# Substitutions in a nanobody against a Bradyrhizobium DUF6894 protein

The target was a DUF6894 domain-containing protein from Bradyrhizobium.

Target sequence: MQTFYFDRKDGVPIRDRIGKQFSSDAEAIEYSKTLAAHFRKEAPAEPDLAIVVVSESGREIHREPVHPAAIS

Starting nanobody, numbered sequentially rather than by an antibody scheme: QVQLVETGGGLVQPGGSLRLSCTASGYTSSNYADNWVRQAPGKGLEWLSGISGSGGSTYYVDSVKGRFTISRDNAKNTLYLQMNSLQPDDTAVYFCARGLGDLPGTPLYYWGQGTQVTVSS

The two are predicted to dock like this:
């Protein structure tokens, strides 16, 4: 089990202070996709909004766009 | 800008009660869940309770269930935490916090400054 942080980034980053535990990077990345889907409904006017998955060591492991374009 | 301000902290004796308030200003939406989180001296942040934007759903960590009651008054943009049967290990700074959307217990991005609650005989 490791703690991962799910920072909000829309130009200015806002850190997730609490984090959530998962047993693998892949599980944390999958959780970021569920957060992005939820935030997509709640924040439609922020086209550059992303969830940044950060490991407990401070390393960014994934960046999930909340509003994906037609291209990746 | 969302601003959250907690009030109602103080010193109480064991077994006592306090009611905390959190007033939201700036950008506000009834779609957003609100949460109470505490941090005891020398410890990490502990999520305690959440309430949906409408107030229809409430959630509690097991350690406070039955003693603490979360509520909100959307006409006043105010979140409450009624705390009963307080014990010394409830001593902490209590924060109200808001994420993005109506999903309590998720990452919380907007925080108040906190209000100190001290339970001591």

Every structure and binding outcome here was predicted from a modelled interface, not measured.

## Trial 1: L108->Y

In the starting design, the first template, CDR3 residue L108 only grazed target R15 and I18. With L108->Y, the binder was predicted to hold the target less tightly. The variant could not be placed reliably; perhaps the aromatic ring was too bulky here.

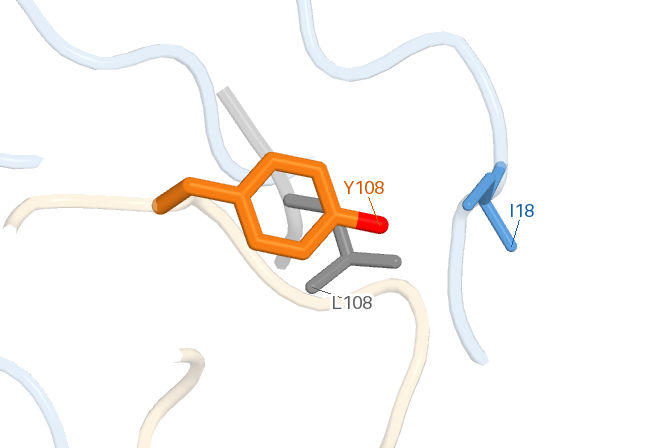
L108->Y beside target I18, with the old side chain gray, the new one orange and the target blue. Each close-up shows one of several predicted models, with close polar atoms joined by dashes; a bond that most other predictions lack is treated as absent in the text.

## Trial 2: D102->P and Y109->K

In CDR3, D102 brushed target H38 and E42, while Y109 hydrogen-bonded to the target's F6 backbone and lay against D7, R8, I14 and F39. The modelled interface after both substitutions was plausibly less stable. No dependable pose emerged. Losing the well-connected ring was a likely cause, though proline may also have strained the loop.

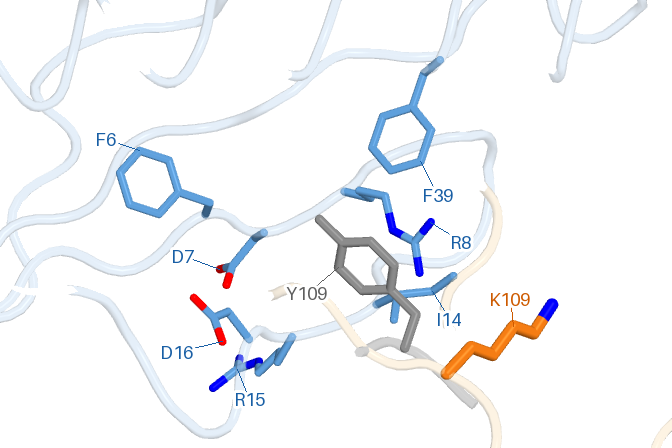
Y109->K among target F6, D7, R8, I14 and F39.

## Trial 3: P107->K

P107 of CDR3 rested against target D16 and L35. By the model's reckoning, the P107->K variant was a weaker binder than the template. Its placement was uncertain, but a long, charged side chain probably fitted poorly beside the target's nonpolar L35, even with an aspartate nearby.

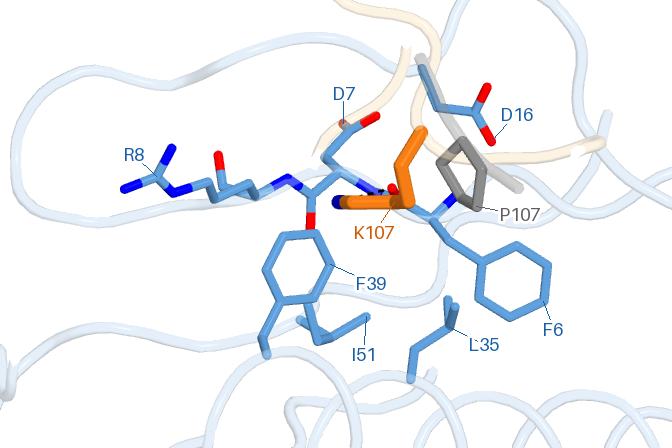
P107->K with surrounding target residues, including D16, L35 and F39.

## Trial 4: D102->G

Binder D102, at the fringe of target H38 and E42, was now changed alone. The prediction classed D102->G as affinity-reducing. There was no trustworthy pose, and such faint original contacts hardly explained the loss. Glycine may have made CDR3 too flexible.

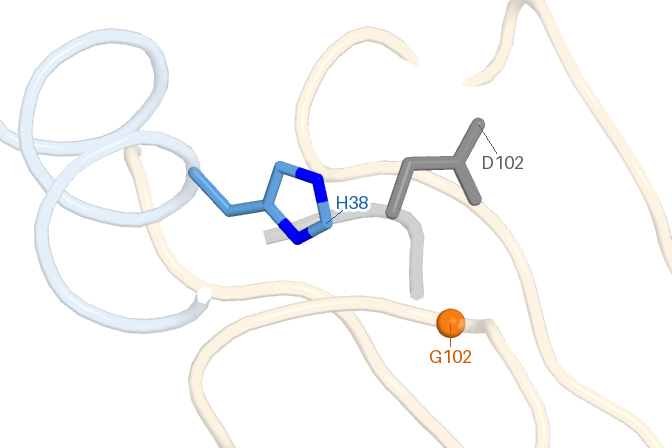
D102->G near target H38.

## Trial 5: S57->R and G101->R

S57 in CDR2 had no persistent contact, and G101 in CDR3 just reached target E42. The thing to know about this pair was that it strengthened the predicted interaction, and both substitutions entered the template.

R101 lay against target E42 and hydrogen-bonded to it through its own backbone. Binder L100 also gained target H38, and binder Y109 gained target D16. A positive side chain should suit that glutamate, and R57 still made no steady contact, so R101 was the likelier contributor, although it was never tested alone.

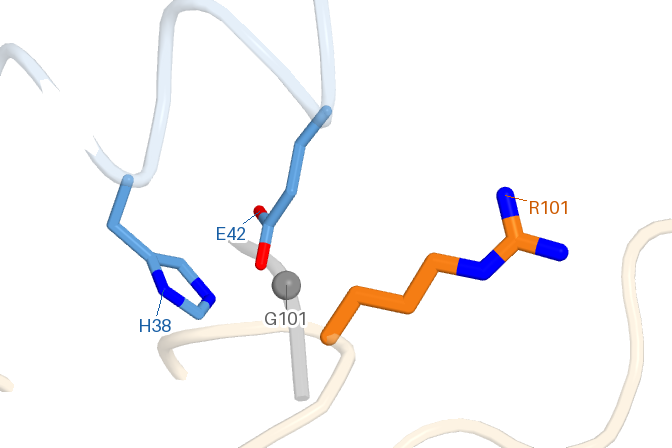
G101->R beside target H38 and E42.

## Trial 6: D102->L and Y109->N

Binder D102 now sat near the like charge of target E42, while binder Y109 bonded to target F6 and touched D7, R8, I14, D16 and F39. Following these substitutions, the target was expected to be bound far worse than by the template. No reliable complex resulted. Any relief of charge repulsion was presumably outweighed by losing the ring or disturbing the loop.

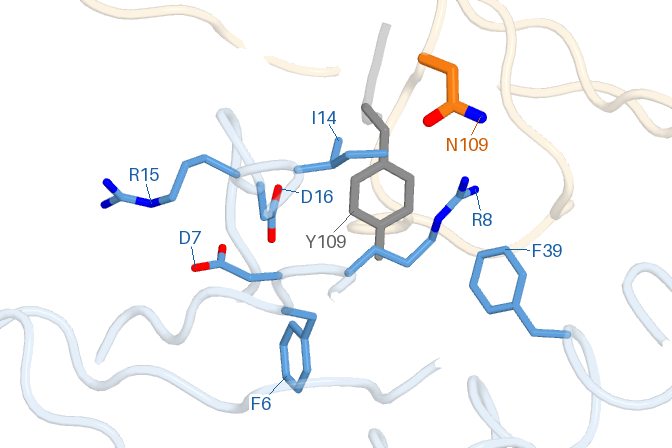
Y109->N among target F6, R8, I14, D16 and F39.

## Trial 7: L108->G and Y110->F

In CDR3, L108 skimmed the target loop from R15 to I18, and Y110 leaned on target I14. With both substitutions, the binder appeared in the model to bind far less tightly. The new contacts could not be established. Glycine may have loosened the backbone, or the tyrosine hydroxyl may have mattered.

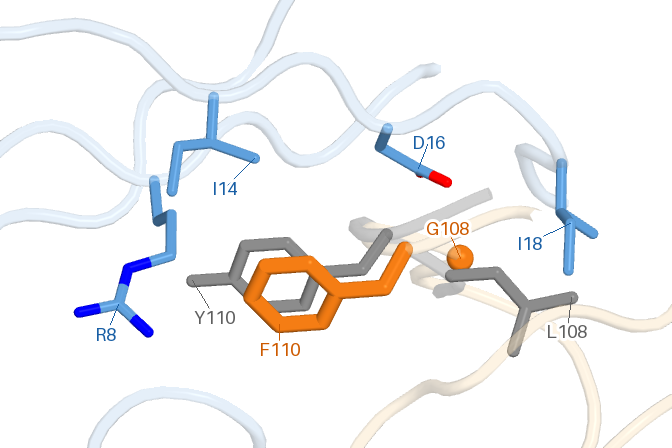
L108->G and Y110->F with target R8, I14, D16 and I18.

## Trial 8: L100->Y and L108->M

L100 of CDR3 sat against H38 and F39 on the target helix, and binder L108 still skimmed the target loop. The computed interface after these substitutions was plausibly much less stable. No clear binding mode emerged. Tyrosine might have crowded the helix, but the more flexible methionine could have shared the blame.

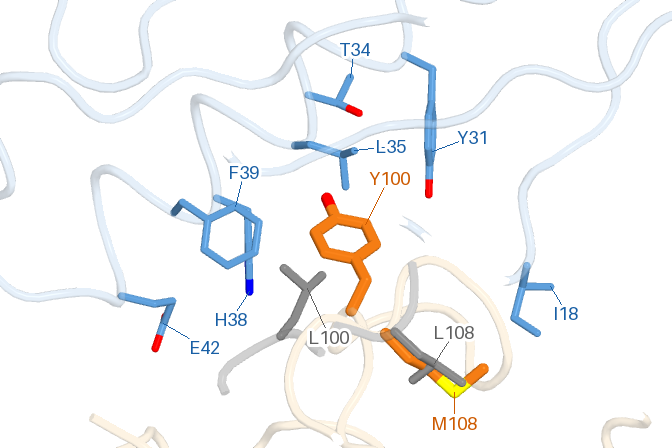
L100->Y and L108->M with target residues including I18, L35, H38 and F39.

## Trial 9: S52->T and P107->A

S52 in CDR2 made no lasting contact, whereas binder P107 touched target D16 and L35. By the model's reckoning, this variant was a stronger binder than the template, which it replaced.

A107 kept only the L35 contact, but its neighbours gained hydrogen bonds: T106 to target Y31, and the L108 backbone to target D16. Binder L100 picked up target E42, while T106 let go of target I18. Exchanging the rigid proline for a small residue may have let the loop settle into these bonds. T52 remained out of steady contact, though an indirect contribution could not be excluded.

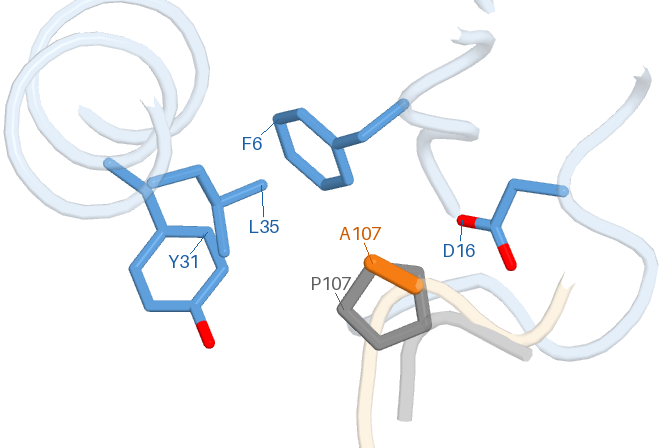
P107->A with target F6, D16, Y31 and L35.

## Trial 10: L103->S and T106->Q

In CDR3, L103 lay against target H38, and T106 hydrogen-bonded to target Y31. This mutant's predicted classification was strongly affinity-reducing. It gave no credible pose. Serine probably could not replace leucine's nonpolar surface, and glutamine may have been too long to keep the bond.

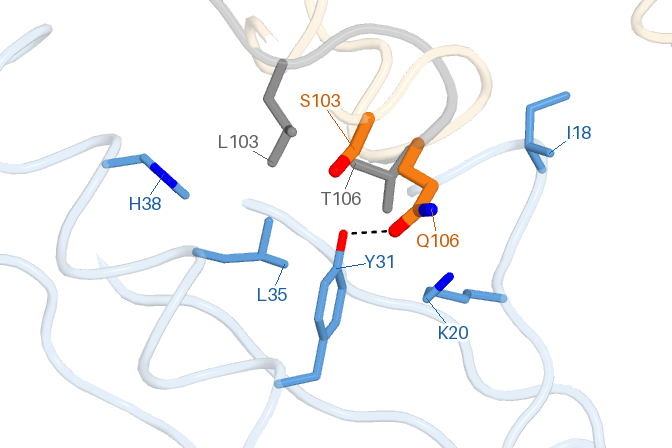
L103->S and T106->Q with target I18, K20, Y31, L35 and H38.

## Trial 11: L103->G and L108->H

Binder L103 touched target H38. Binder L108 by now rested on target I18, its backbone bonded to D16 and to the backbone of R17. The point about this pair was that it greatly weakened the modelled interaction. The variant's position was unresolved. Glycine removed one packing side chain, and polar histidine was probably a poor partner for the target's isoleucine.

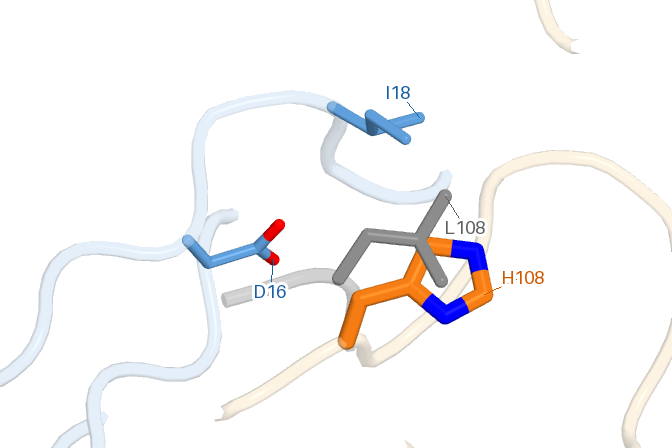
L108->H beside target D16 and I18.

## Trial 12: L103->R and T106->N

Binder L103 and T106, the partners of target H38 and Y31, were changed together again. Following these substitutions, the target was predicted to be bound far worse than by the template. Again there was no pose to trust. Arginine put charge at a packing contact, and asparagine may have misaligned the hydrogen bond; the two effects could not be separated.

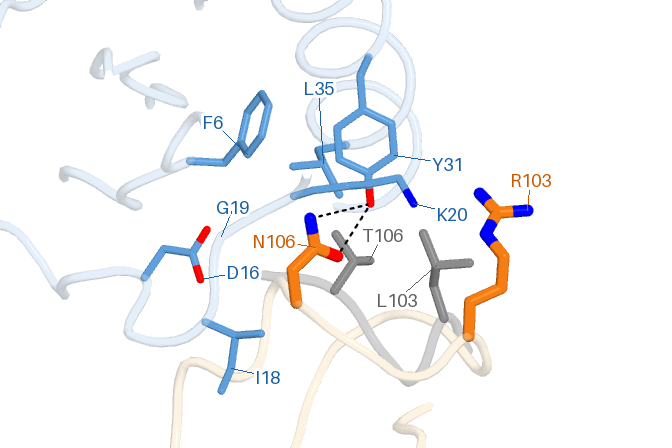
L103->R and T106->N with target residues including I18, K20, Y31 and L35.

## Trial 13: R101->Y and G105->V

In CDR3, the R101 backbone bonded to target E42, and G105 lightly touched target I18. With both substitutions, the binder was computed to bind much less tightly. Its orientation remained uncertain. Tyrosine gave up the positive charge near the glutamate, and branched valine may have resisted a turn that glycine allowed.

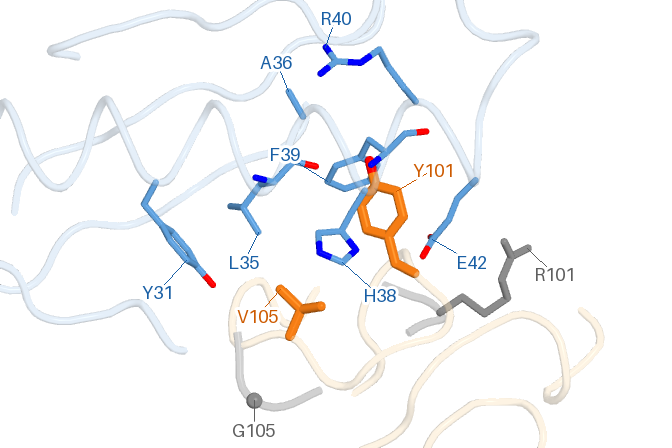
R101->Y and G105->V laid onto the earlier design's pose, with target residues including Y31, H38 and E42.

## Trial 14: S29->F and G55->D

Neither S29 in CDR1 nor G55 in CDR2 touched the target consistently. The predicted interface after these substitutions was plausibly more stable, and both were carried forward. Neither new residue made a steady contact either, so the contacts did not explain the gain.

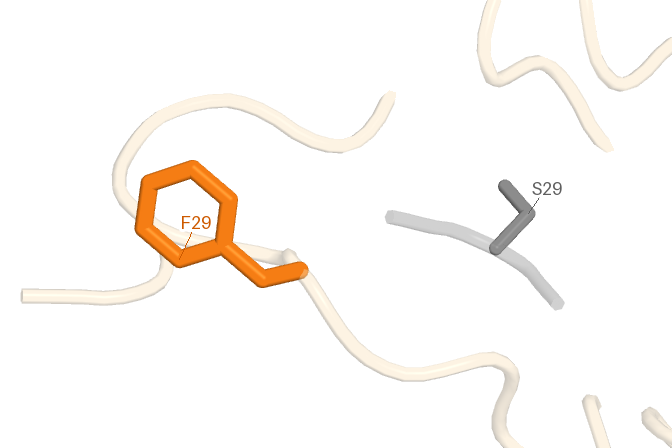
S29->F with the old binder laid onto the new pose and no target residue close enough to draw.

## Trial 15: Y109->W

Binder Y109 bonded to the target's F6 backbone and touched D7, R8, I14, R15, D16 and F39. By the model's reckoning, the Y109->W variant was a stronger binder than the template, and the substitution was kept.

W109 preserved the F6 bond, gave up target D7 and R15, and reached I51 on a target strand. Binder Y110 gained a hydrogen bond to target R8, while binder L100 lost target E42. The larger indole probably filled this partly hydrophobic site better while still offering a hydrogen-bond donor.

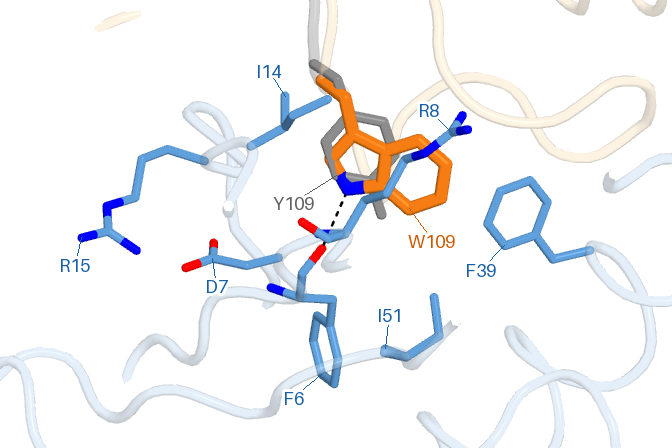
Y109->W among target F6, R8, I14, F39 and I51.

## Trial 16: A107->Y and L108->Q

Binder A107 touched target L35, and binder L108 lay on target I18 with backbone bonds to D16 and R17. The prediction classed this mutant as strongly affinity-reducing. No convincing pose was found. Tyrosine probably overfilled a spot suited to small residues, as lysine may have done earlier, and glutamine offered less hydrophobic surface than leucine.

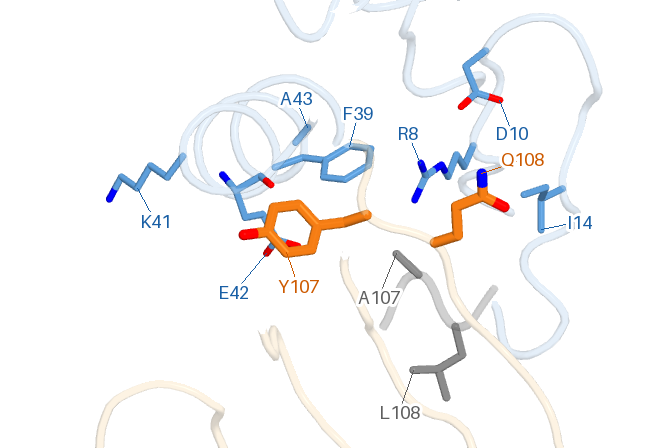
A107->Y and L108->Q laid onto the earlier design's pose, with target residues including R8, I14, F39 and E42.

## The resulting design

The best design came from trial 15 and carried S29->F, S52->T, G55->D, S57->R, G101->R, P107->A and Y109->W. It was predicted to bind far better than the start, with a confidently modelled interface.

Final sequence: QVQLVETGGGLVQPGGSLRLSCTASGYTFSNYADNWVRQAPGKGLEWLSGITGSDGRTYYVDSVKGRFTISRDNAKNTLYLQMNSLQPDDTAVYFCARGLRDLPGTALWYWGQGTQVTVSS

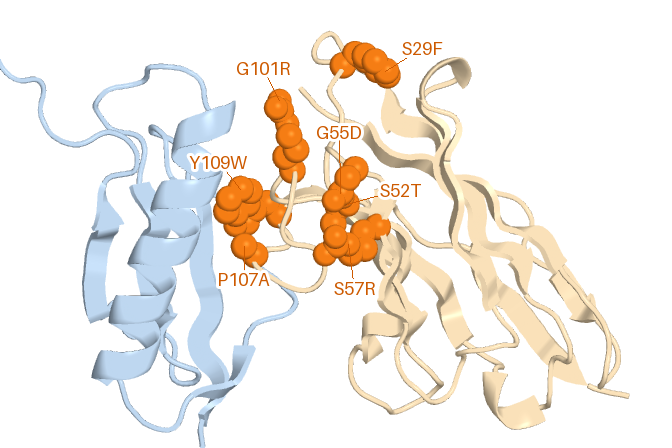
The whole final complex, with the target pale blue, the binder pale orange and the side chains that differ from the start as orange spheres.

## What the predictions favored

CDR3 carried most of the interface, supported by framework V37, L45 and W111 against the target's R17 and I18 segment. The clearest preference was for a large aromatic hydrogen-bond donor at binder position 109, with tryptophan ahead of tyrosine. Beside it, the predictions favored a small residue at 107 against target L35, leucine at 108 over target I18 with its backbone bonded to the target loop, and tyrosine at 110 against target R8 and I14.

Along the target helix, the favored binder set leucines at 100 and 103 against F39 and H38, arginine at 101 beside E42, and threonine at 106 bonded to Y31. Most of these preferences rested on paired substitutions and so remained tentative.

The predictions argued against bulk at binder position 107, tyrosine at 108 and glycine at 102, and less directly against removing the ring at 109 or replacing any of the CDR3 leucines. Even CDR3 residues that scarcely touched the target could not be assumed free to change.